Q: The target is a DUF3145 domain-containing protein from Actinomycetes, possibly just one domain of it: MTQGVLYVHSAPRALTPHIEWAASGVLSVPARIRWEDQPVGRGLQRAEMTWRGREDTGARLVSALRGMHEVRFEVTQESTAAVDGARWSCTPELGIHHAATDHAGNIVLTEDHVRGCMERAGDDPAALRRELGIALGSPWDEDLEIYRHAGEGVPMRWLHRVS

The starting binder is a nanobody, numbered sequentially along its chain: QVQLVESGGGSVQAGGSLRLSCAASGKTYSLFAMGWFRQAPGKEREGVAALRRFARSTYYADSVKGRFTVSLDNAKNTVYLQMNSLKPEDTALYYCAAKRGFSLKVEDEGYYNYWGQGTQVTVSA

A model of the two together, with the target as the first chain:
């Protein structure tokens, strides 16, 4: 048994019952999601839901939601003695980023992943920075940041500075 | 690279109030949670209060529930700790901490990536 969080950073209001239905199916219990307005855009909703389940639950939540093209979401799964933690991020523009996490939830990269980044970048430092950034999920973090904080009293100029 | 700077510590009589501030600077866009820890002389450091940056869930140690309130101003990347009804037992060095990892365990100091230098709070009888 493990636990985690589903973060729906942005979803059209019309999709919120579908997200609840999909999550309920994965969790085998009614998913009681508390939706609130996402001020980044008209008709958008956001939510956060903690969950408990088997160690395949995070992946199953991602699989259930990935077909909803206008949804921006993250899933976290905490490690157990048997299985590393995991983190997924999904945006319509970038698709899915997936990485293992340590017991504190920090992203970890395997030796092979890092070697792959180095091989693809060759002798180009800018390409290496880009490859490692992608591996760490930085483009997804940058895209999602405005959705994470919208409507919390944050001026638009502050949101631009974050990028 | 995140830097945390605490302020607002000081001396106060029992029953009084203080408000601590912790400003975060640098590359803060991936921070998941911020919180407050404290260490009295000769004791282990303990979690006091924490919140997740983009969720409304908060954590409070049992010894401070109802007296302390943690809040966040995302525009300033600043977390606050409002401490009311202070007791001599609250005397400690108070640290701000920030966490990038998305673990639900926000009370465990071992999960925090960045730490401030601390601000002293002294409560006299």
């Amino acid at each position: 048994m493990t636990q985690g969080v589903l973060y729906v950073h942005s979803a059209p209001r019309a999709l919120t019952p579908h997200i609840e239905w999909a999550a309920s199916g994965v969790l085998s219990v009614p998913a009681r999601i508390r939706w609130e307005d996402q001020p980044v855009g008209r008709g958008l909703q956001r939510a956060e839901m903690t969950w408990r389940g088997r160690e395949d639950t995070g992946a199953r939540l991602v699989s259930a939601l990935r077909g909803m093209h206008e949804v921006r979401f993250e899933v976290t799964q905490e490690s157990t003695a048997a299985v590393d933690g995991a983190r997924w991020s999904c945006t319509p523009e970038l698709g899915i980023h997936h990485a293992a996490t340590d017991h504190a939830g920090n992203i970890v990269l395997t030796e092979d992943h890092v070697r792959g980044c180095m091989e693809r970048a060759g002798d180009d430092p800018a390409a290496l920075r880009r490859e490692l950034g992608i591996a760490l999920g930085s483009p997804w973090d940058e895209d999602l940041e405005i959705y994470r904080h919208a409507g919390e009293g944050v001026p638009m100029r502050w949101l631009h500075r974050v990028s | 690279q995140v830097q945390l700077v605490e302020s607002g510590g000081g001396s106060v009589q029992a029953g009084g109030s203080l408000r601590l501030s912790c400003a975060a600077s640098g590359k803060t866009y991936s921070l998941f949670a911020m919180g407050w820890f404290r260490q009295a002389p000769g004791k282990e450091r303990e979690g006091v209060a924490a919140l997740r940056r983009f969720a409304r869930s908060t954590y409070y140690a049992d010894s401070v529930k109802g007296r302390f309130t943690v809040s966040l101003d995302n525009a300033k990347n600043t977390v606050y700790l409002q401490m009311n009804s202070l007791k001599p037992e609250d005397t400690a060095l108070y640290y701000c901490a920030a966490k990038r990892g998305f673990s639900l365990k926000v009370e465990d100091e071992g999960y925090y990536n960045y730490w401030g230098q601390g601000t002293q709070v002294t409560v006299s009888a």

Every structure and outcome here is a computed prediction, with no lab measurement behind it. What does L104→F do in the binder's CDR3?

A: It is predicted to be very damaging. Leucine rests against the target's Q3, V5 and E78, and its backbone hydrogen-bonds to E78. With phenylalanine no reliable binding arrangement emerges, perhaps because the rigid ring fits poorly there.

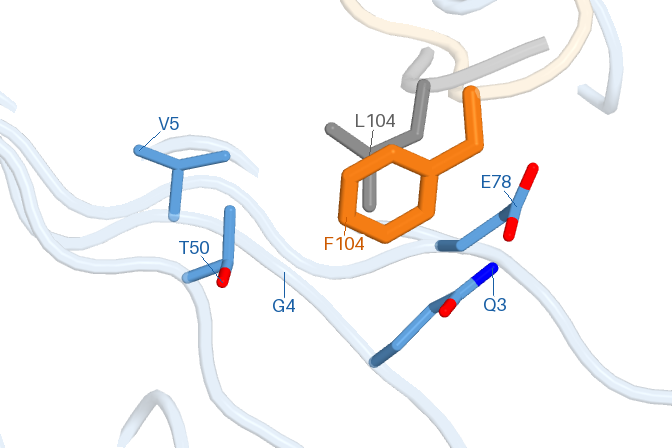
L104→F near target Q3, V5 and E78, with the old side chain gray, the new one orange and target residues blue. Here and below, any dashes link polar atoms that lie close in one sampled model; a bond that most other predictions lack is treated as absent in the text.

Q: And F102→L, in the same loop?

A: Expect a much weaker binder, with no dependable placement. The ring lies against target Y7, T76 and R87, while the backbone bonds to G105. Leucine is also hydrophobic, so its shape may be the problem.

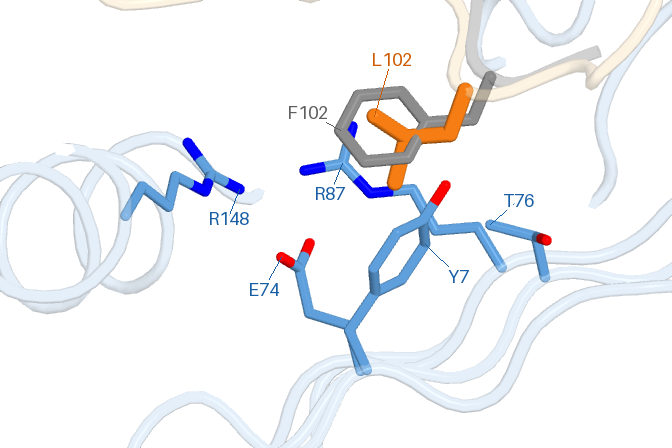
F102→L with target Y7, T76 and R87.

Q: What about S103→E in CDR3?

A: It is predicted to destabilize the complex greatly. The small serine sits against target A104, and the variant cannot be docked convincingly. A longer, charged side chain may be hard to accommodate there.

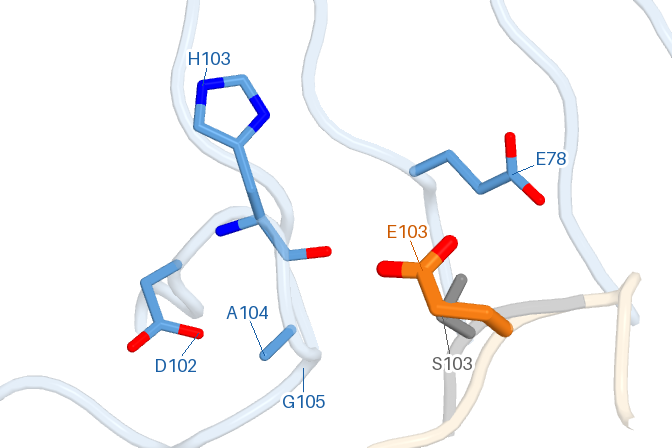
S103→E with target E78, D102 and A104.

Q: How does S57→N fare in CDR2?

A: It is predicted to be advantageous and becomes the running best. Both serine and asparagine only graze target E48, so the contacts don't explain the gain.

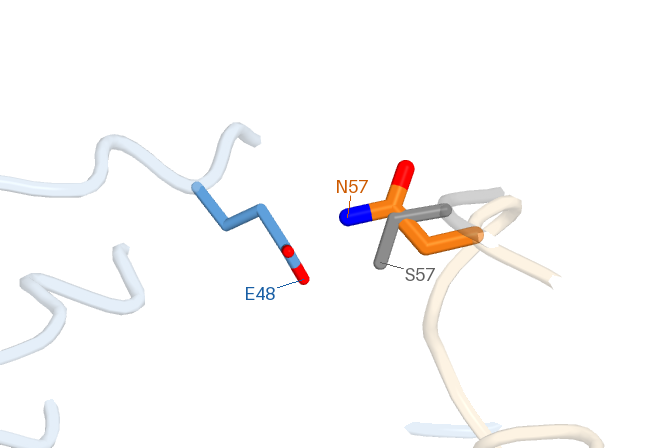
S57→N beside target E48.

Q: What happens with F54→W/F102→V/E107→F on top of that?

A: The variant is expected to be a stronger binder, and all three changes carry forward. In CDR2, tryptophan keeps target Y7 and R148, trading H9 and H149 for E74 and R87. Its broad ring suits stacking against arginine. In CDR3, valine retains T76, R87 and the backbone bond to G105, adding another to A104. Binder position 107 makes no lasting contact either way. Binder R52 gains a hydrogen bond to target Y7, while binder K99 loses its bond to target A104. No single change can take the credit.

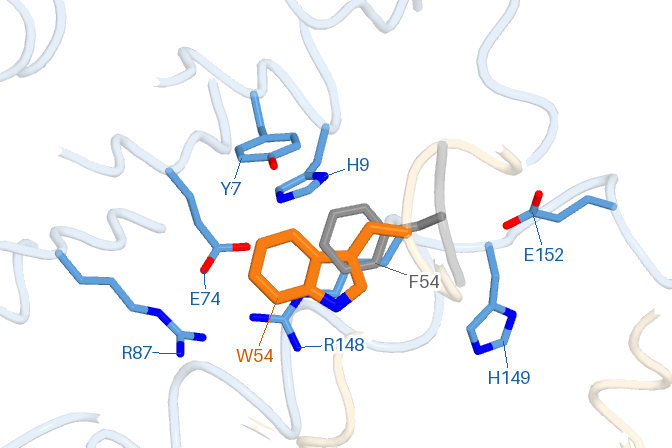
F54→W among target Y7, H9, E74, R87 and R148.

Q: And Y29→F/W54→F/V102→F?

A: This is predicted to be highly damaging, leaving no credible complex. In CDR1, Y29 lies along the target's helical D141, E142 and E145, an acidic surface that may favor its hydroxyl. However, the variant also gives up W54 and V102 for the starting residues, so the cause is unresolved.

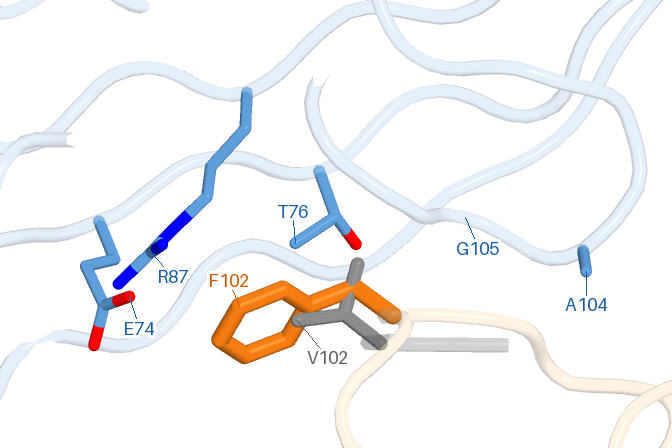
V102→F with target T76, R87 and G105.

Q: What does F32→Y/R53→K/R56→Q do across CDR1 and CDR2?

A: A far weaker binder is expected. Y32 turns a glancing contact with target Y7 into packing and a hydrogen bond, and CDR3 gains bonds to target E78. But K53 loses arginine's salt bridge to target E145, Q56 loses the one to E36, and binder Y29 slips off E145. These losses plausibly outweigh the gains, even with a positive charge removed from beside target R46.

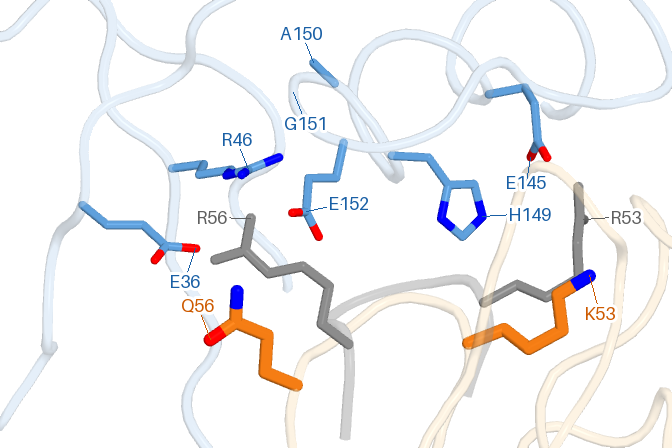
R53→K/R56→Q with target E36, R46, E145 and H149.

Q: How about K105→D in CDR3?

A: The change is predicted to destabilize the complex severely, and no trustworthy pose results. The lysine has no steady target partner, so contacts offer no explanation. Reversing its charge might disturb the loop or repel the target's many acidic residues.

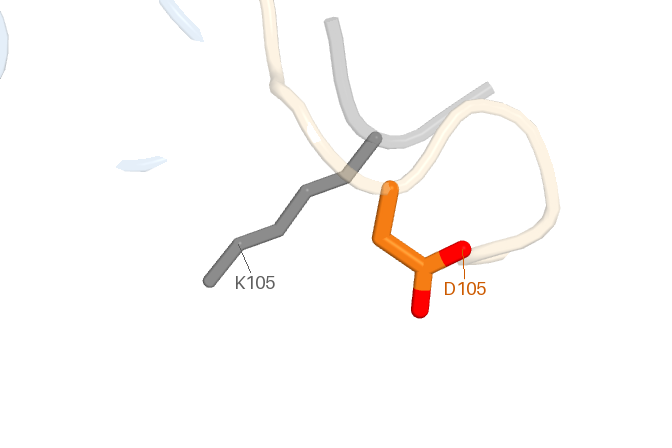
K105→D overlaid on the earlier design's pose, with no target residue near enough to draw.

Q: And W54→P in CDR2?

A: It is predicted to be very damaging. Proline still touches target Y7 and R148 but loses E74 and R87, and a new hydrogen bond from binder N57 to target E48 does not compensate. Proline probably fills too little of the site and may strain the loop.

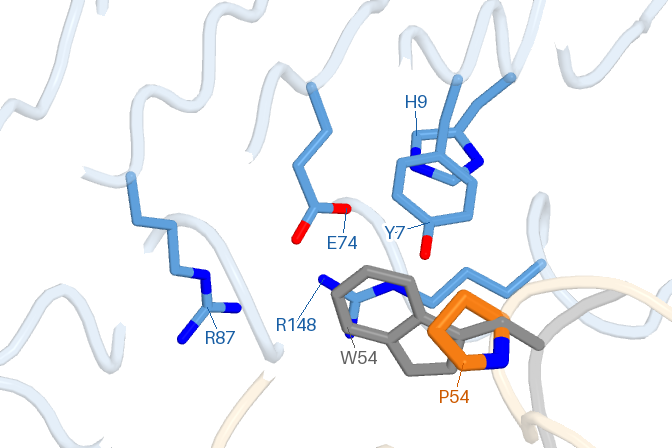
W54→P with target Y7, E74, R87 and R148.

Q: What comes of F32→W/G101→K/S103→R?

A: The variant is expected to bind much more weakly and finds no clear placement. Previously, F32 brushes target Y7, while G101 and S103 bond through their backbones to target N106 and A104. Each change adds bulk, so crowding is plausible, though the culprit is unknown.

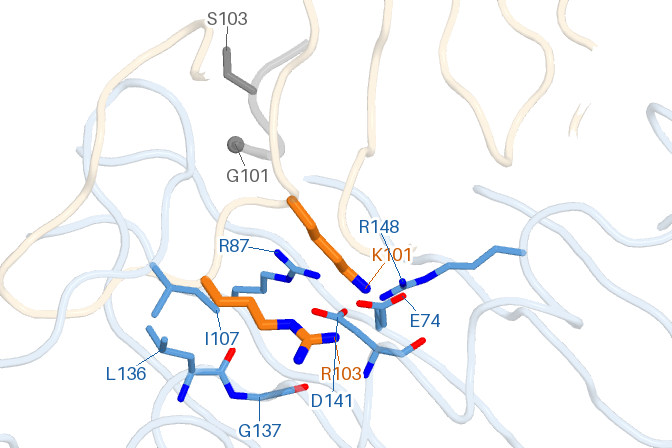
G101→K/S103→R overlaid on the earlier design's pose, with target E74, R87, D141 and R148.

Q: What does L104→F do in the present running best?

A: Again it is predicted to be strongly damaging, with no reliable pose. Leucine now packs only against target V5, yet the same result in both backgrounds suggests that this spot prefers it to a ring.

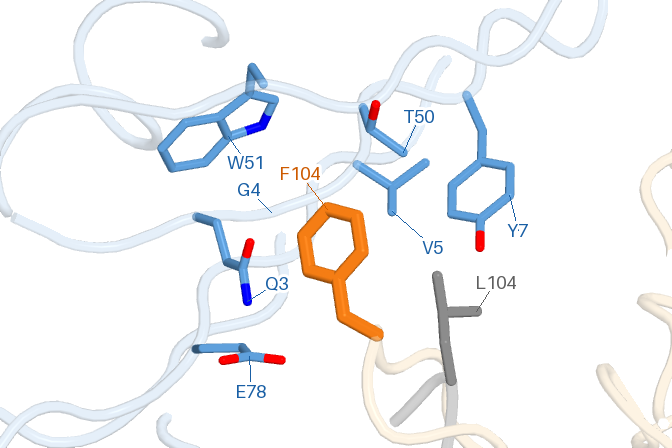
L104→F with target Q3, V5 and E78.

Q: And Y29→H/R56→H/G101→W?

A: Together they are predicted to destabilize the complex greatly, and its geometry becomes uncertain. The changes replace the tyrosine on the target's acidic helix, remove the arginine paired with target E36, and put a large ring where the backbone meets target N106. Any of them could be responsible.

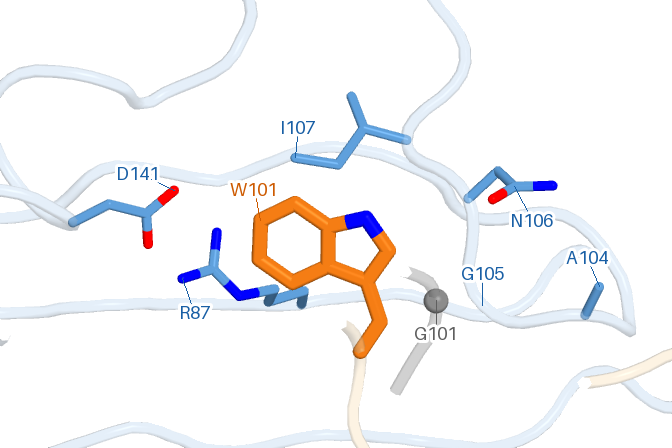
G101→W with target R87, G105 and N106.

Q: How does Y29→W/F32→L/Y111→H fare?

A: It is expected to be a far weaker binder. W29 keeps target D141 but loses E142 and E145, whereas L32 and CDR3's H111 largely preserve the old contacts. Binder R53 loses its salt bridge to E145, W54 leaves target R87, and framework N74 stops packing against target H149. New contacts with target E78 and M156 seem not to offset this looser hold on the helix.

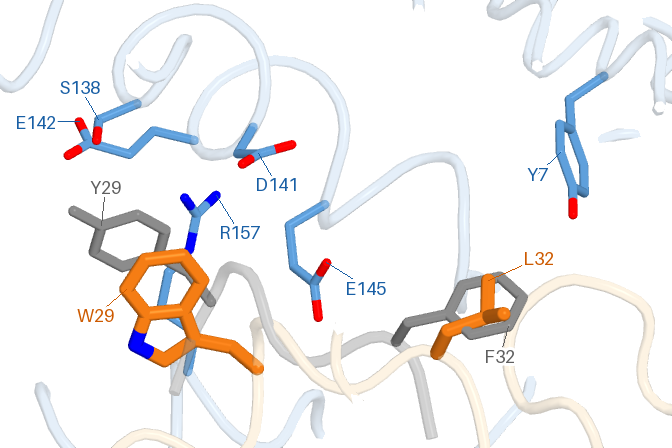
Y29→W/F32→L with target Y7, D141, E142 and E145.

Q: What about L51→Y/D108→E/G110→E?

A: This variant is predicted to stabilize the complex and takes over as the running best. CDR2's Y51 only skims target E152, and neither CDR3 position holds a target contact before or after. The benefit may be indirect, since binder A55 now packs against target E48, and binder R56 against target R46 and H149. Which change matters is unclear.

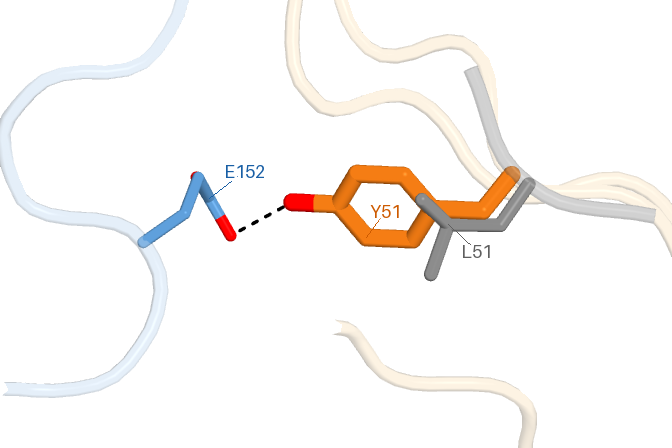
L51→Y near target E152.

Q: And R52→N in CDR2?

A: It is predicted to be advantageous, so it carries forward. Arginine's salt bridge to target E48 disappears, and asparagine merely brushes target Y7, while framework L72 gains contact with target H149. The shorter side chain may let the binder settle better, so a salt bridge is not always worth keeping.

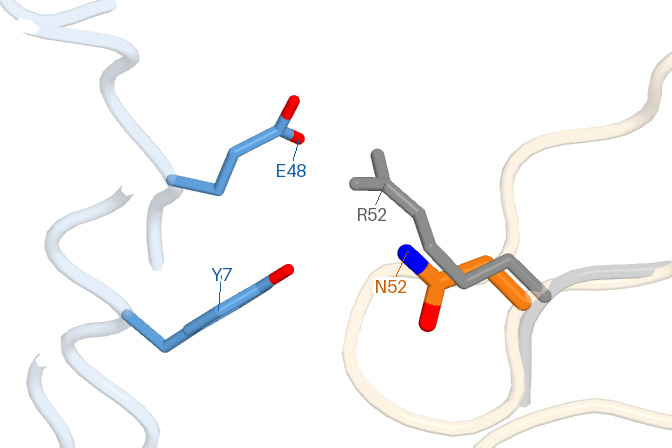
R52→N with target Y7 and E48.

Q: What does W54→Q/R100→Y/G101→A do?

A: It is predicted to be severely damaging, with no convincing complex. Glutamine removes the ring lodged among target Y7, E74, R87 and R148. R100 only grazes target R87 and N106, and alanine adds a methyl group where the backbone bonds to N106. Their effects cannot be separated.

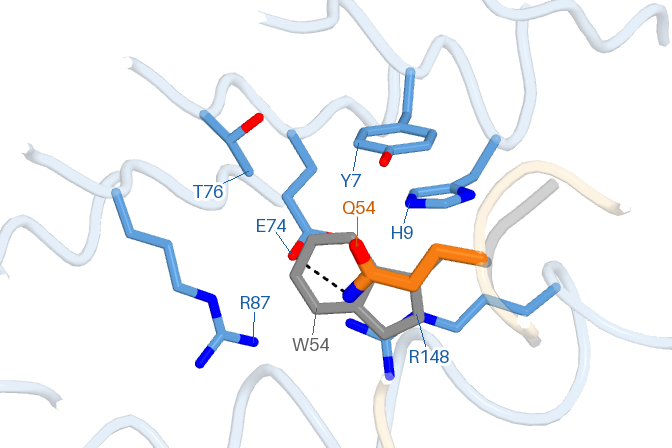
W54→Q with target Y7, E74, R87 and R148.

Q: And G101→M alone?

A: A much weaker binder is expected, again without a dependable pose. Glycine's backbone bond to target N106 may need a tight approach or a conformation that side chains hinder. That would fit the variants containing lysine, tryptophan or alanine here too.

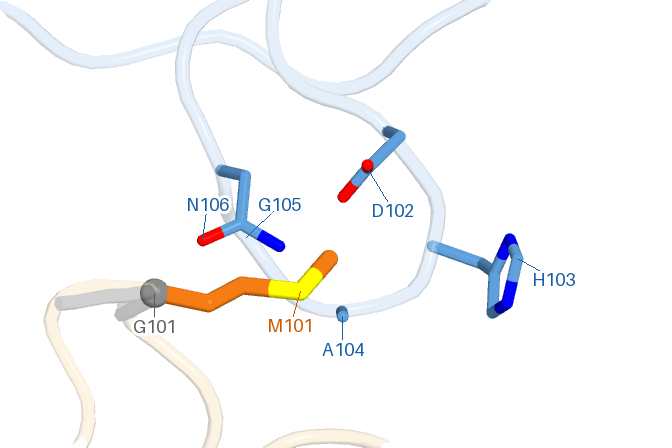
G101→M overlaid on the earlier design's pose, with target A104, G105 and N106.

Q: Which design comes out best overall?

A: The one carrying L51→Y/R52→N/F54→W/S57→N/F102→V/E107→F/D108→E/G110→E. It is predicted to be a far stronger binder than the start, with a confidently modelled interface: QVQLVESGGGSVQAGGSLRLSCAASGKTYSLFAMGWFRQAPGKEREGVAAYNRWARNTYYADSVKGRFTVSLDNAKNTVYLQMNSLKPEDTALYYCAAKRGVSLKVFEEEYYNYWGQGTQVTVSA

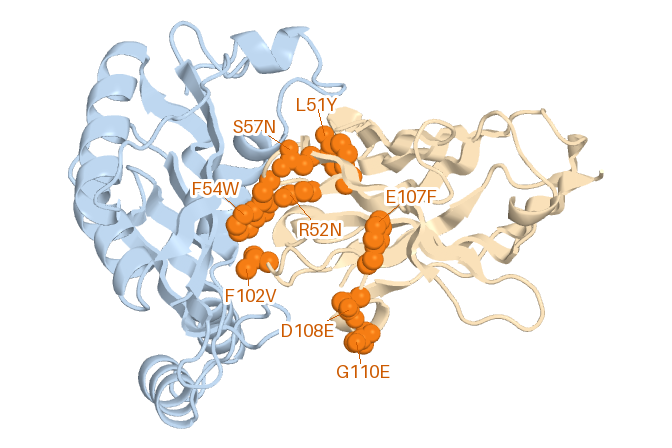
The final complex, with the target pale blue, the binder pale orange and side chains that differ from the start as orange spheres.

Q: What does this target want from a binder?

A: The predictions favor a large aromatic at binder position 54, against target Y7, E74, R87 and R148. They also favor keeping Y29 on the acidic helix and arginines at 53 and 56 for target E145 and E36, though those positions change only in combinations. Asparagine suits 52 and 57, with N57 ultimately hydrogen-bonding to target E48. Framework L72 and N74 add support around target H149.

In CDR3, they favor glycine at 101, valine at 102 when accompanied by W54 and F107, and serine at 103, all bonding through the backbone to the target's A104–N106 loop. Leucine at 104 covers target V5, and Y111 rests on target H103 and A104.

They argue against side chains at binder position 101, long charged residues at 103, leucine at 102, phenylalanine at 104, proline at 54 and aspartate in place of K105.